The target is a YbjN domain-containing protein from Qipengyuania.

Target sequence: MTNFGTAILVAGASLALSGASAMAQGSETIGTFSRSDLEVALGANDTKWEAHPDNNSINVIFSNGFHANAALMACEDSDILENCYGTSILATFAPPENASPADIAEAVSAYNYRQNFGRAYVDPEGTLSVRIYIISDGGITRENYRRQIELWSMSLEKLYGYFDSAE

Starting minibinder: SYLDKLKKIKSKEERLKFLKEFLKKIADKFGISPINFDKYKFSDLNFVSFAQGKLRKKLKKEHPDDPEAKELSKEALDMVAEIFFKSR

Computed backbone of the complex, before any changes:
Amino acid sequence: MTNFGTAILVAGASLALSGASAMAQGSETIGTFSRSDLEVALGANDTKWEAHPDNNSINVIFSNGFHANAALMACEDSDILENCYGTSILATFAPPENASPADIAEAVSAYNYRQNFGRAYVDPEGTLSVRIYIISDGGITRENYRRQIELWSMSLEKLYGYFDSAE
Amino acid sequence: SYLDKLKKIKSKEERLKFLKEFLKKIADKFGISPINFDKYKFSDLNFVSFAQGKLRKKLKKEHPDDPEAKELSKEALDMVAEIFFKSR
Repeated sequence: MTNFGTAILVAGASLALSGASAMAQGSETIGTFSRSDLEVALGANDTKWEAHPDNNSINVIFSNGFHANAALMACEDSDILENCYGTSILATFAPPENASPADIAEAVSAYNYRQNFGRAYVDPEGTLSVRIYIISDGGITRENYRRQIELWSMSLEKLYGYFDSAE
Repeated sequence: SYLDKLKKIKSKEERLKFLKEFLKKIADKFGISPINFDKYKFSDLNFVSFAQGKLRKKLKKEHPDDPEAKELSKEALDMVAEIFFKSR
């Protein structure tokens, strides 16, 4: 047996997931993400969500009230969102009305220095953004997946405070 | 309930104004010193979430066993969800 690593290794990782029992088992390891896996992880975090009206992403409201967009990435079949190797979650923010570009850069730097679970940046359109990207490669437990999402969502609570810290 | 009153408001802008005034009233009622609601656009989705979250955390820290503080904290989160998740 190829360790199930025959010419179907990518598909073999998906087979490990399909053999999983109850979705509530936190120690279960998954090798790819499906849309259902993301929805279960969001539900386990007391998150409200709905399908985005115009694309395959999910509009998310975390229990702390923060809003984000969650999308599966690196999918073998992006039409049905199966056998995906990445999860990207993005939150966007308006800076303070009187913030200079330097104030924004300092807040971004403070977030990236002090927070461990995401990255902040200003995109080419000037949008203040915080993102996490989670991979399934090598296996991830459902609890680890849920936990990374939870910790990232809590880090969003810190961003606006970094505009007040040096005053 | 405050959530029921919010649901009768049709405009997203007026819903946000109602929520802002609600949060100010709670801060005043419990003597919580200030969340600067005027520093930021209250129309910004994640600023509203920051403001209500900071207030809710202070309520929990300073009034942990007050049932009214718990109920008002829950209503604040429910109103945010109503405005942004189910907006028309």

All structures and binding effects described here are predicted by computation, and none is measured in a laboratory.

## Trial 1: Lys58

The binder's Lys58, in its third helix, has no steady contact with the target. With arginine in its place, does the binder attach better?

Prediction: No, about as before. Arginine keeps the positive charge and also finds no lasting partner. The starting design remains the incumbent, the best so far.

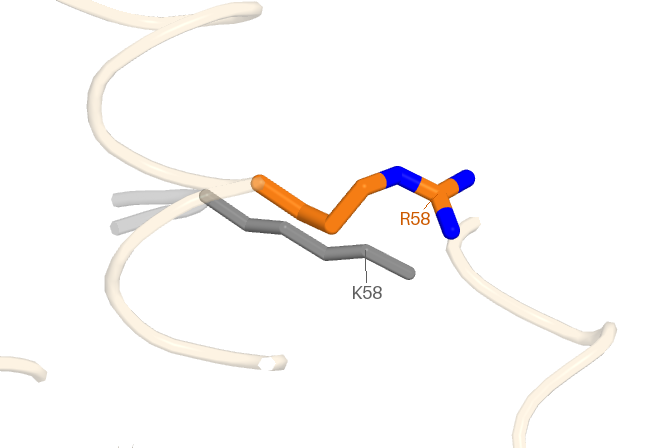
Arginine in place of Lys58, with no target residue near enough to draw; close-ups show old side chains in gray, new ones in orange and target residues in blue. These views use one predicted model apiece and draw its polar contacts as dashes; the description keeps to bonds found in a majority of the models.

## Trial 2: Asn46 and Phe85

Asn46, in the binder's third helix, lies against the target's Phe66, His67 and Phe93 and hydrogen-bonds to the backbone of His67 and Thr92. Phe85, in the fourth helix, covers the target's Lys48, Trp49, Glu50 and Ile61. Is leucine in place of Asn46, with threonine in place of Phe85, an upgrade?

Prediction: No, a downgrade. The binder has no reliable placement on the target. Leucine's side chain cannot hydrogen-bond and threonine covers less surface than a ring, so either could be responsible.

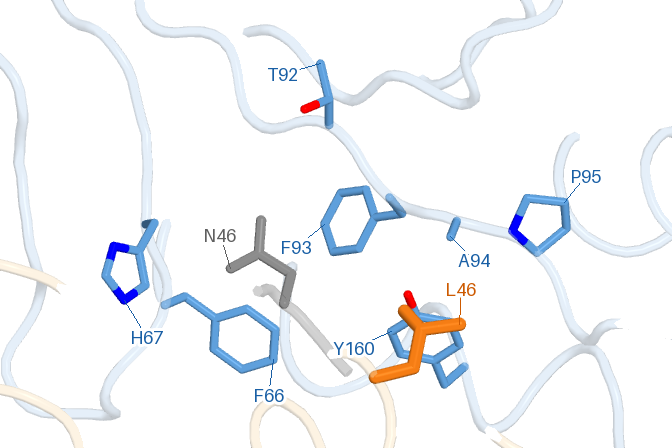
Leucine in place of Asn46, laid onto the earlier pose near the target's Phe66, His67, Thr92 and Phe93.

## Trial 3: Ser49

The binder's Ser49, in the third helix, rests on the target's Gly65 and Phe66 and hydrogen-bonds to the Gly65 backbone. How does asparagine in its place affect binding?

Prediction: Negative. The docking becomes uncertain. Asparagine can also hydrogen-bond, but a spot so near the target's backbone probably has little room for a larger side chain.

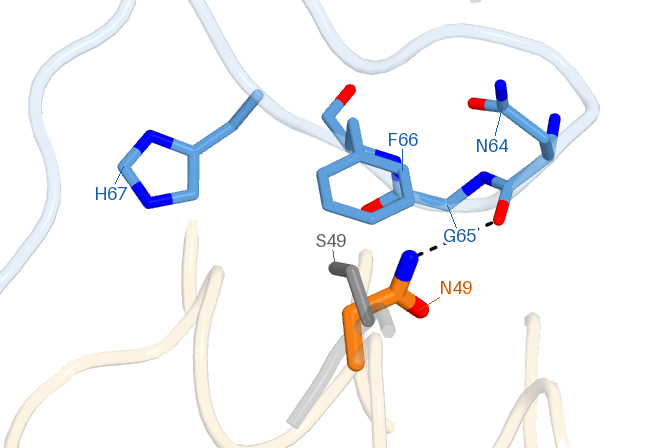
Asparagine in place of Ser49, with the target's Asn64, Gly65, Phe66 and His67.

## Trial 4: Leu45

Leu45, in the binder's third helix, touches the target's His67. If you tried tryptophan in its place, what would you anticipate for binding?

Prediction: Essentially no change. Tryptophan reaches the target's Ile61 as well as His67, and the binder's Asp78 gains a salt bridge to the target's Lys48. Meanwhile, the binder's Lys39 and Tyr40 leave the target's Pro96 and Tyr160, respectively. Gains and losses may cancel, and the incumbent stays.

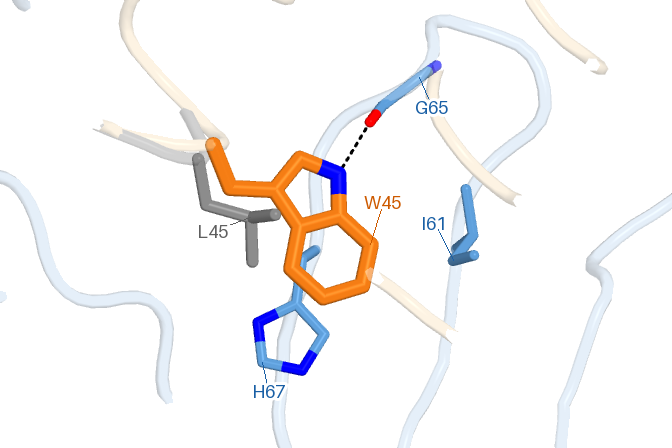
Tryptophan in place of Leu45, with the target's Ile61, Gly65 and His67.

## Trial 5: Asn46 and Phe85

The binder's Asn46 bonds to the target's backbone at His67 and Thr92, while its Phe85 covers the strand patch around the target's Trp49. True or false: tryptophan in place of Asn46, with isoleucine in place of Phe85, favors binding.

Prediction: False; the pair disfavors it. No convincing complex forms. Tryptophan may crowd the space that asparagine fits, and isoleucine lacks a flat face, but their effects cannot be separated.

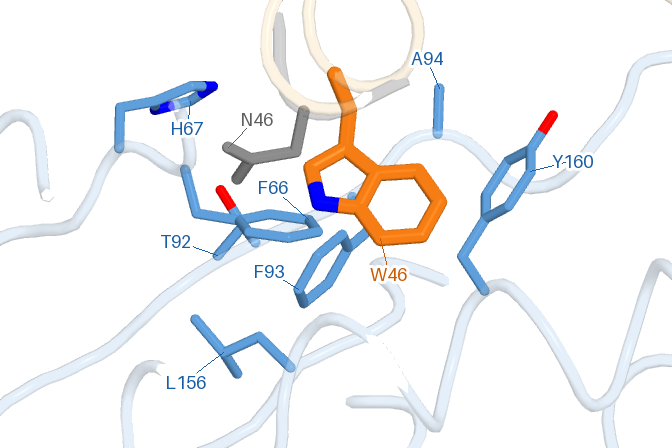
Tryptophan in place of Asn46, with the target's Phe66, His67, Thr92, Phe93 and Tyr160.

## Trial 6: Asp44

Asp44, in the loop before the binder's third helix, touches the target's Ala94 and hydrogen-bonds to its backbone and to Tyr160. Is asparagine in its place neutral for binding?

Prediction: Yes, neutral. Asparagine keeps the Ala94 contacts and touches Phe93, but loses the Tyr160 bond. The binder's Arg56 gains a hydrogen bond to the target's Ser63 backbone, and its Asp78 pairs with the target's Lys48. The negative charge seems dispensable here, though the incumbent is unchanged.

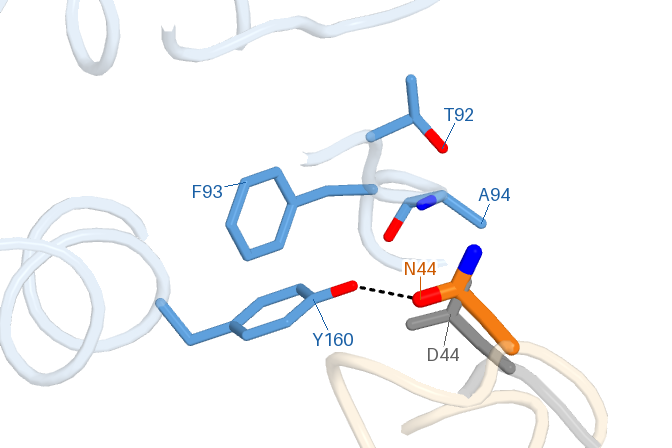
Asparagine in place of Asp44, with the target's Thr92, Phe93, Ala94 and Tyr160.

## Trial 7: Ser49 and Phe84

The binder's Ser49 sits against the target's Gly65 and Phe66, and its Phe84, in the fourth helix, meets the target's His67. Does the binder attach better with tyrosine in place of each?

Prediction: No, it attaches less well. Its position on the target is unresolved. Since even asparagine fares poorly in place of Ser49, crowding there is plausible. The tyrosine replacing Phe84 cannot be judged from this pair.

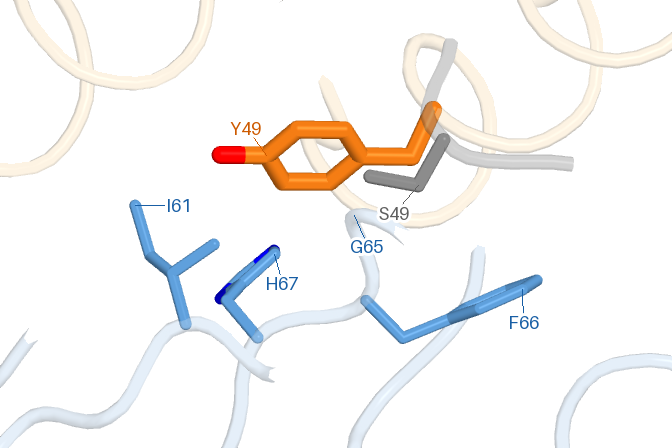
Tyrosine in place of Ser49, with the target's Ile61, Gly65, Phe66 and His67.

## Trial 8: Ser49 and Phe50

Beside Ser49, which bonds to the target's Gly65, the binder's Phe50 leans on the target's Phe66 and Tyr160. Is tyrosine in place of both Ser49 and Phe50 an upgrade?

Prediction: No, a downgrade. Again there is no dependable pose. Every variant that enlarges Ser49 loses ground, which suggests a tight fit, although the hydroxyl added to Phe50 may contribute.

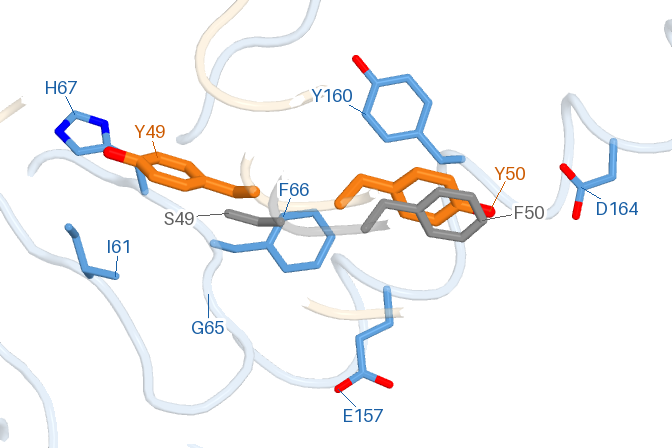
Tyrosines in place of Ser49 and Phe50, with the target's Gly65, Phe66, Glu157 and Tyr160.

## Trial 9: Lys25

Lys25, in the binder's second helix, makes no lasting contact with the target. How does leucine in its place affect binding?

Prediction: Positive, and by a large margin. This variant becomes the incumbent. Leucine stays clear of the target too, but the binder's Phe47 now meets the target's Pro96. The binder's Lys39 and Tyr40 leave Pro96, and Tyr40 also leaves the target's Tyr160. These shifts do not explain so large a gain. Leucine, being hydrophobic and helix-friendly, may steady the binder's own fold.

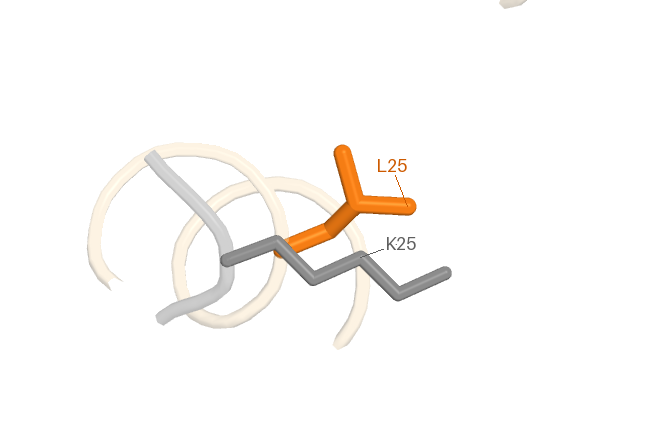
Leucine in place of Lys25, with no target residue near enough to draw.

## Trial 10: Phe84

In the new incumbent, which carries Leu25, Phe84 lies across the target's Asn59, Ile61 and His67. What would you anticipate for binding with arginine in its place?

Prediction: A steep decline. The binder finds no settled position. A flexible, charged side chain is probably a poor substitute for a ring against the nonpolar Ile61 and the ring of His67.

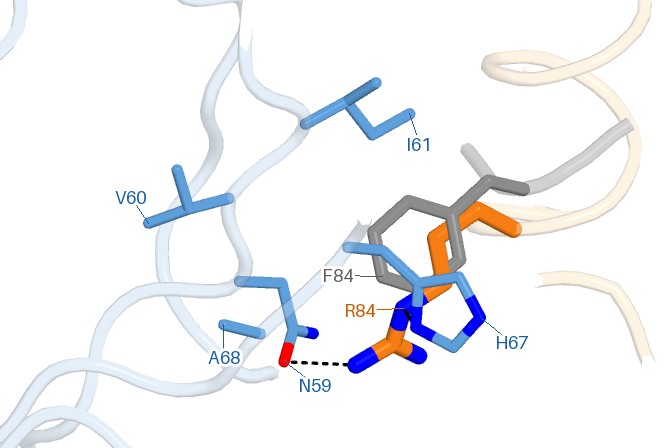
Arginine in place of Phe84, with the target's Asn59, Ile61 and His67.

## Trial 11: Asp44 and Phe85

The incumbent's Asp44 touches the target's Phe93 and Ala94 and bonds to the Ala94 backbone. Its Phe85 spans the target's Lys48, Trp49, Glu50, Asn59 and Ile61. True or false: asparagine in place of Asp44, with isoleucine in place of Phe85, favors binding.

Prediction: False; the pair strongly disfavors it. No trustworthy pose emerges. The asparagine is neutral in the starting design, so suspicion falls on losing the ring, though isoleucine is not tested alone.

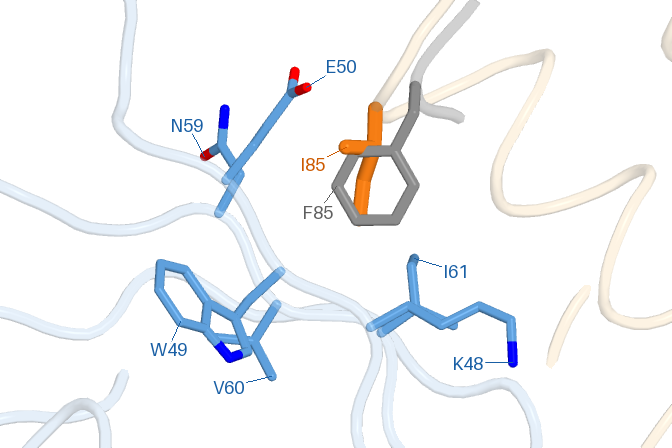
Isoleucine in place of Phe85, with the target's Lys48, Trp49, Glu50, Asn59 and Ile61.

## Trial 12: Phe85

The binder's Phe85 bridges the target's strands, from Lys48, Trp49 and Glu50 to Asn59 and Ile61. Is valine in its place, with nothing else altered, neutral for binding?

Prediction: No, it is highly detrimental. Valine only grazes the target's Glu50. A hydrophobic side chain is apparently not enough, and this patch seems to need the reach and breadth of a ring.

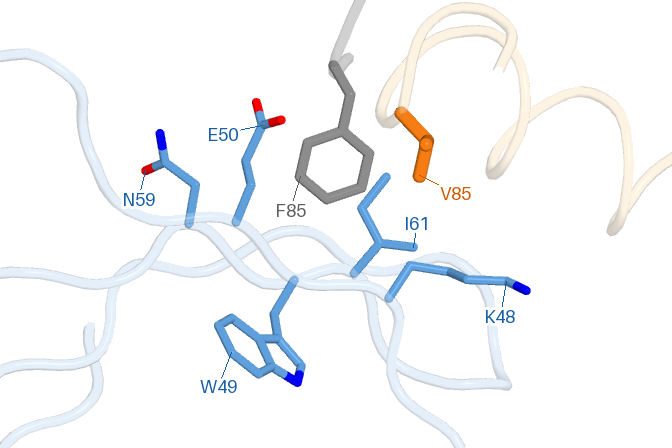
Valine in place of Phe85, with the target's Lys48, Trp49, Glu50, Asn59 and Ile61.

## Trial 13: Leu45

The incumbent's Leu45 just brushes the target's His67. Does the binder attach better with tyrosine in its place?

Prediction: No, it attaches far less well. Its placement becomes doubtful. Leucine's faint contact does not explain this, nor does size alone, since the starting design tolerates tryptophan here.

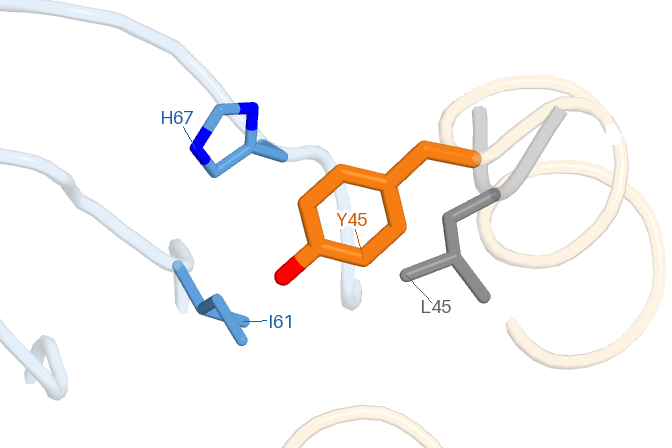
Tyrosine in place of Leu45, with the target's Ile61 and His67.

## Trial 14: Leu45 and Phe50

While the binder's Leu45 skims the target's His67, its Phe50 now rests on a target helix at Tyr160 and Gly161. Is histidine in place of Leu45, with asparagine in place of Phe50, an upgrade?

Prediction: No, a severe downgrade. No clear binding arrangement remains. Both replacements make nonpolar positions polar, and asparagine probably cannot cover the helix as a ring does, but either could cause the drop.

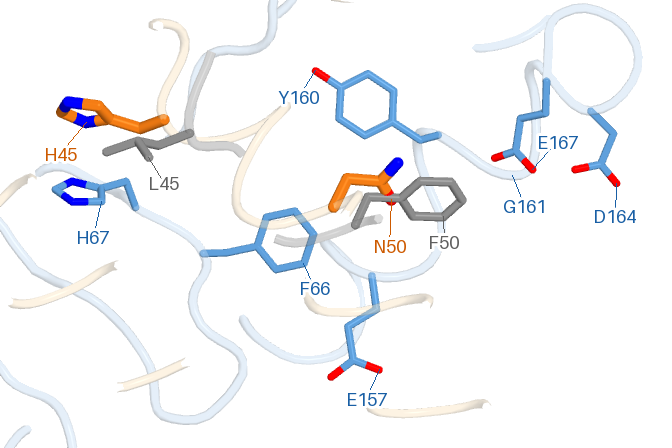
Histidine in place of Leu45 and asparagine in place of Phe50, with the target's Phe66, His67, Tyr160 and Gly161.

## Trial 15: Asp44 and Phe50

The binder's Asp44 meets the target's Phe93 and bonds to Ala94, and its Phe50 covers the target's Tyr160 and Gly161. How does histidine in place of Asp44, with tyrosine in place of Phe50, affect binding?

Prediction: Negative, and strongly so. Histidine still touches Ala94 but loses the backbone bond and Phe93. Tyrosine keeps Tyr160 but loses Gly161. Both larger side chains seem to fit less closely, and their shares of the loss are unknown.

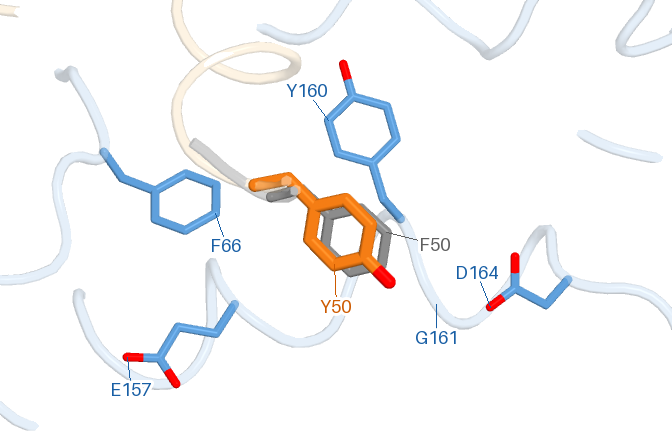
Tyrosine in place of Phe50, with the target's Phe66, Glu157, Tyr160 and Gly161.

## Trial 16: Asp44 and Phe85

The binder's Asp44 bonds to the target's Ala94 backbone, and its Phe85 covers the patch around the target's Trp49 and Ile61. What would you anticipate for binding with alanine in place of Asp44 and asparagine in place of Phe85?

Prediction: A sharp decline. The binder lacks a credible pose. Alanine has no side-chain hydrogen bond to offer, and asparagine is small and polar. The valine result suggests that losing the ring could suffice.

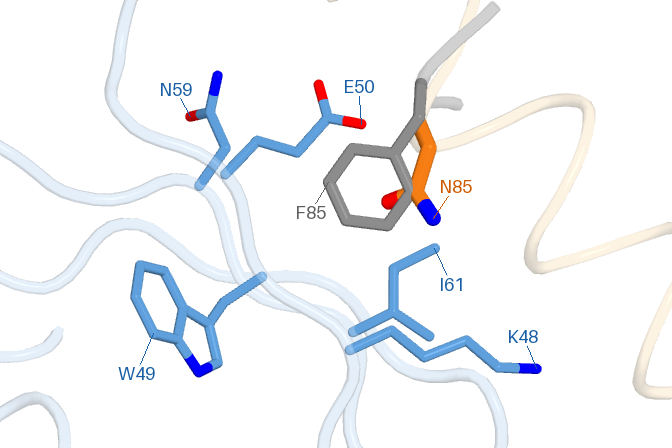
Asparagine in place of Phe85, laid onto the earlier pose near the target's Lys48, Trp49, Glu50 and Ile61.

## Trial 17: Pro67 and Phe84

In the binder's fourth helix, Pro67 has no steady target contact, and Phe84 lies on the target's Asn59, Ile61 and His67. True or false: lysine in place of Pro67, with tyrosine in place of Phe84, favors binding.

Prediction: True, and this variant becomes the incumbent. Tyrosine keeps the ring's contacts and adds a hydrogen bond to the target's Asn59, while lysine stays off the target. The binder's Leu77 gains contact with the target's Asn64, and its Asp44 leaves the target's Phe93. The new bond is a plausible reason, but replacing proline may also help the helix, so neither replacement earns sole credit.

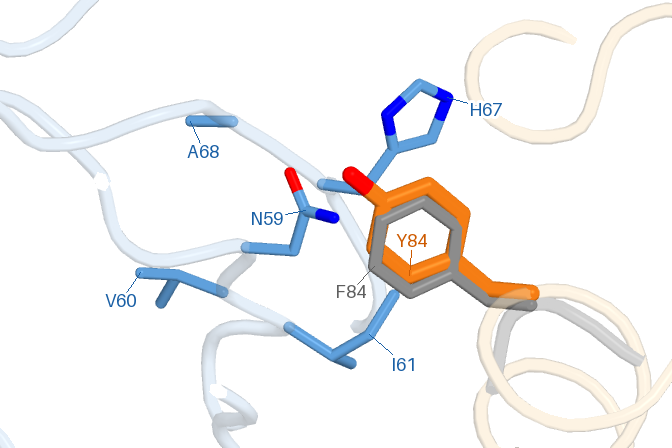
Tyrosine in place of Phe84, with the target's Asn59, Ile61 and His67.

## What the predictions favor

The best design carries Leu25, Lys67 and Tyr84. It is predicted to bind far better than the starting design, with a confidently modelled interface.

Final sequence: SYLDKLKKIKSKEERLKFLKEFLKLIADKFGISPINFDKYKFSDLNFVSFAQGKLRKKLKKEHPDDKEAKELSKEALDMVAEIYFKSR

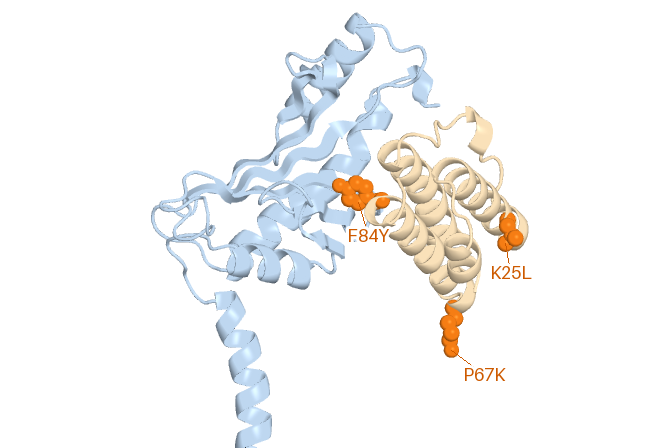
The final complex, with the target in pale blue, the binder in pale orange and side chains that differ from the start as orange spheres.

On the target's strands, the predictions favor aromatic rings from the binder's fourth helix: Phe85 over the patch around Trp49 and Ile61, and Tyr84 over Ile61 and His67, bonding to Asn59. On the target's helix, the binder's Phe47 and Phe50 meet Tyr160, though neither is tested alone.

Along the target's exposed backbone, they favor compact polar side chains. The binder's Ser49 bonds to Gly65, its Asn46 to His67 and Thr92, and its Asp44 to Ala94, where asparagine also serves in the starting design. Untested salt bridges join the binder's Lys54, Asp78 and Lys86 to the target's Glu167, Lys48 and Glu50, respectively. Away from the interface, Leu25 gives the largest predicted gain.

The predictions argue against enlarging the binder's Ser49, shrinking Phe85, putting arginine at position 84 or putting tyrosine at position 45. Replacements of Asn46 and Phe50 also fare poorly, though only ever in pairs, so both are best kept.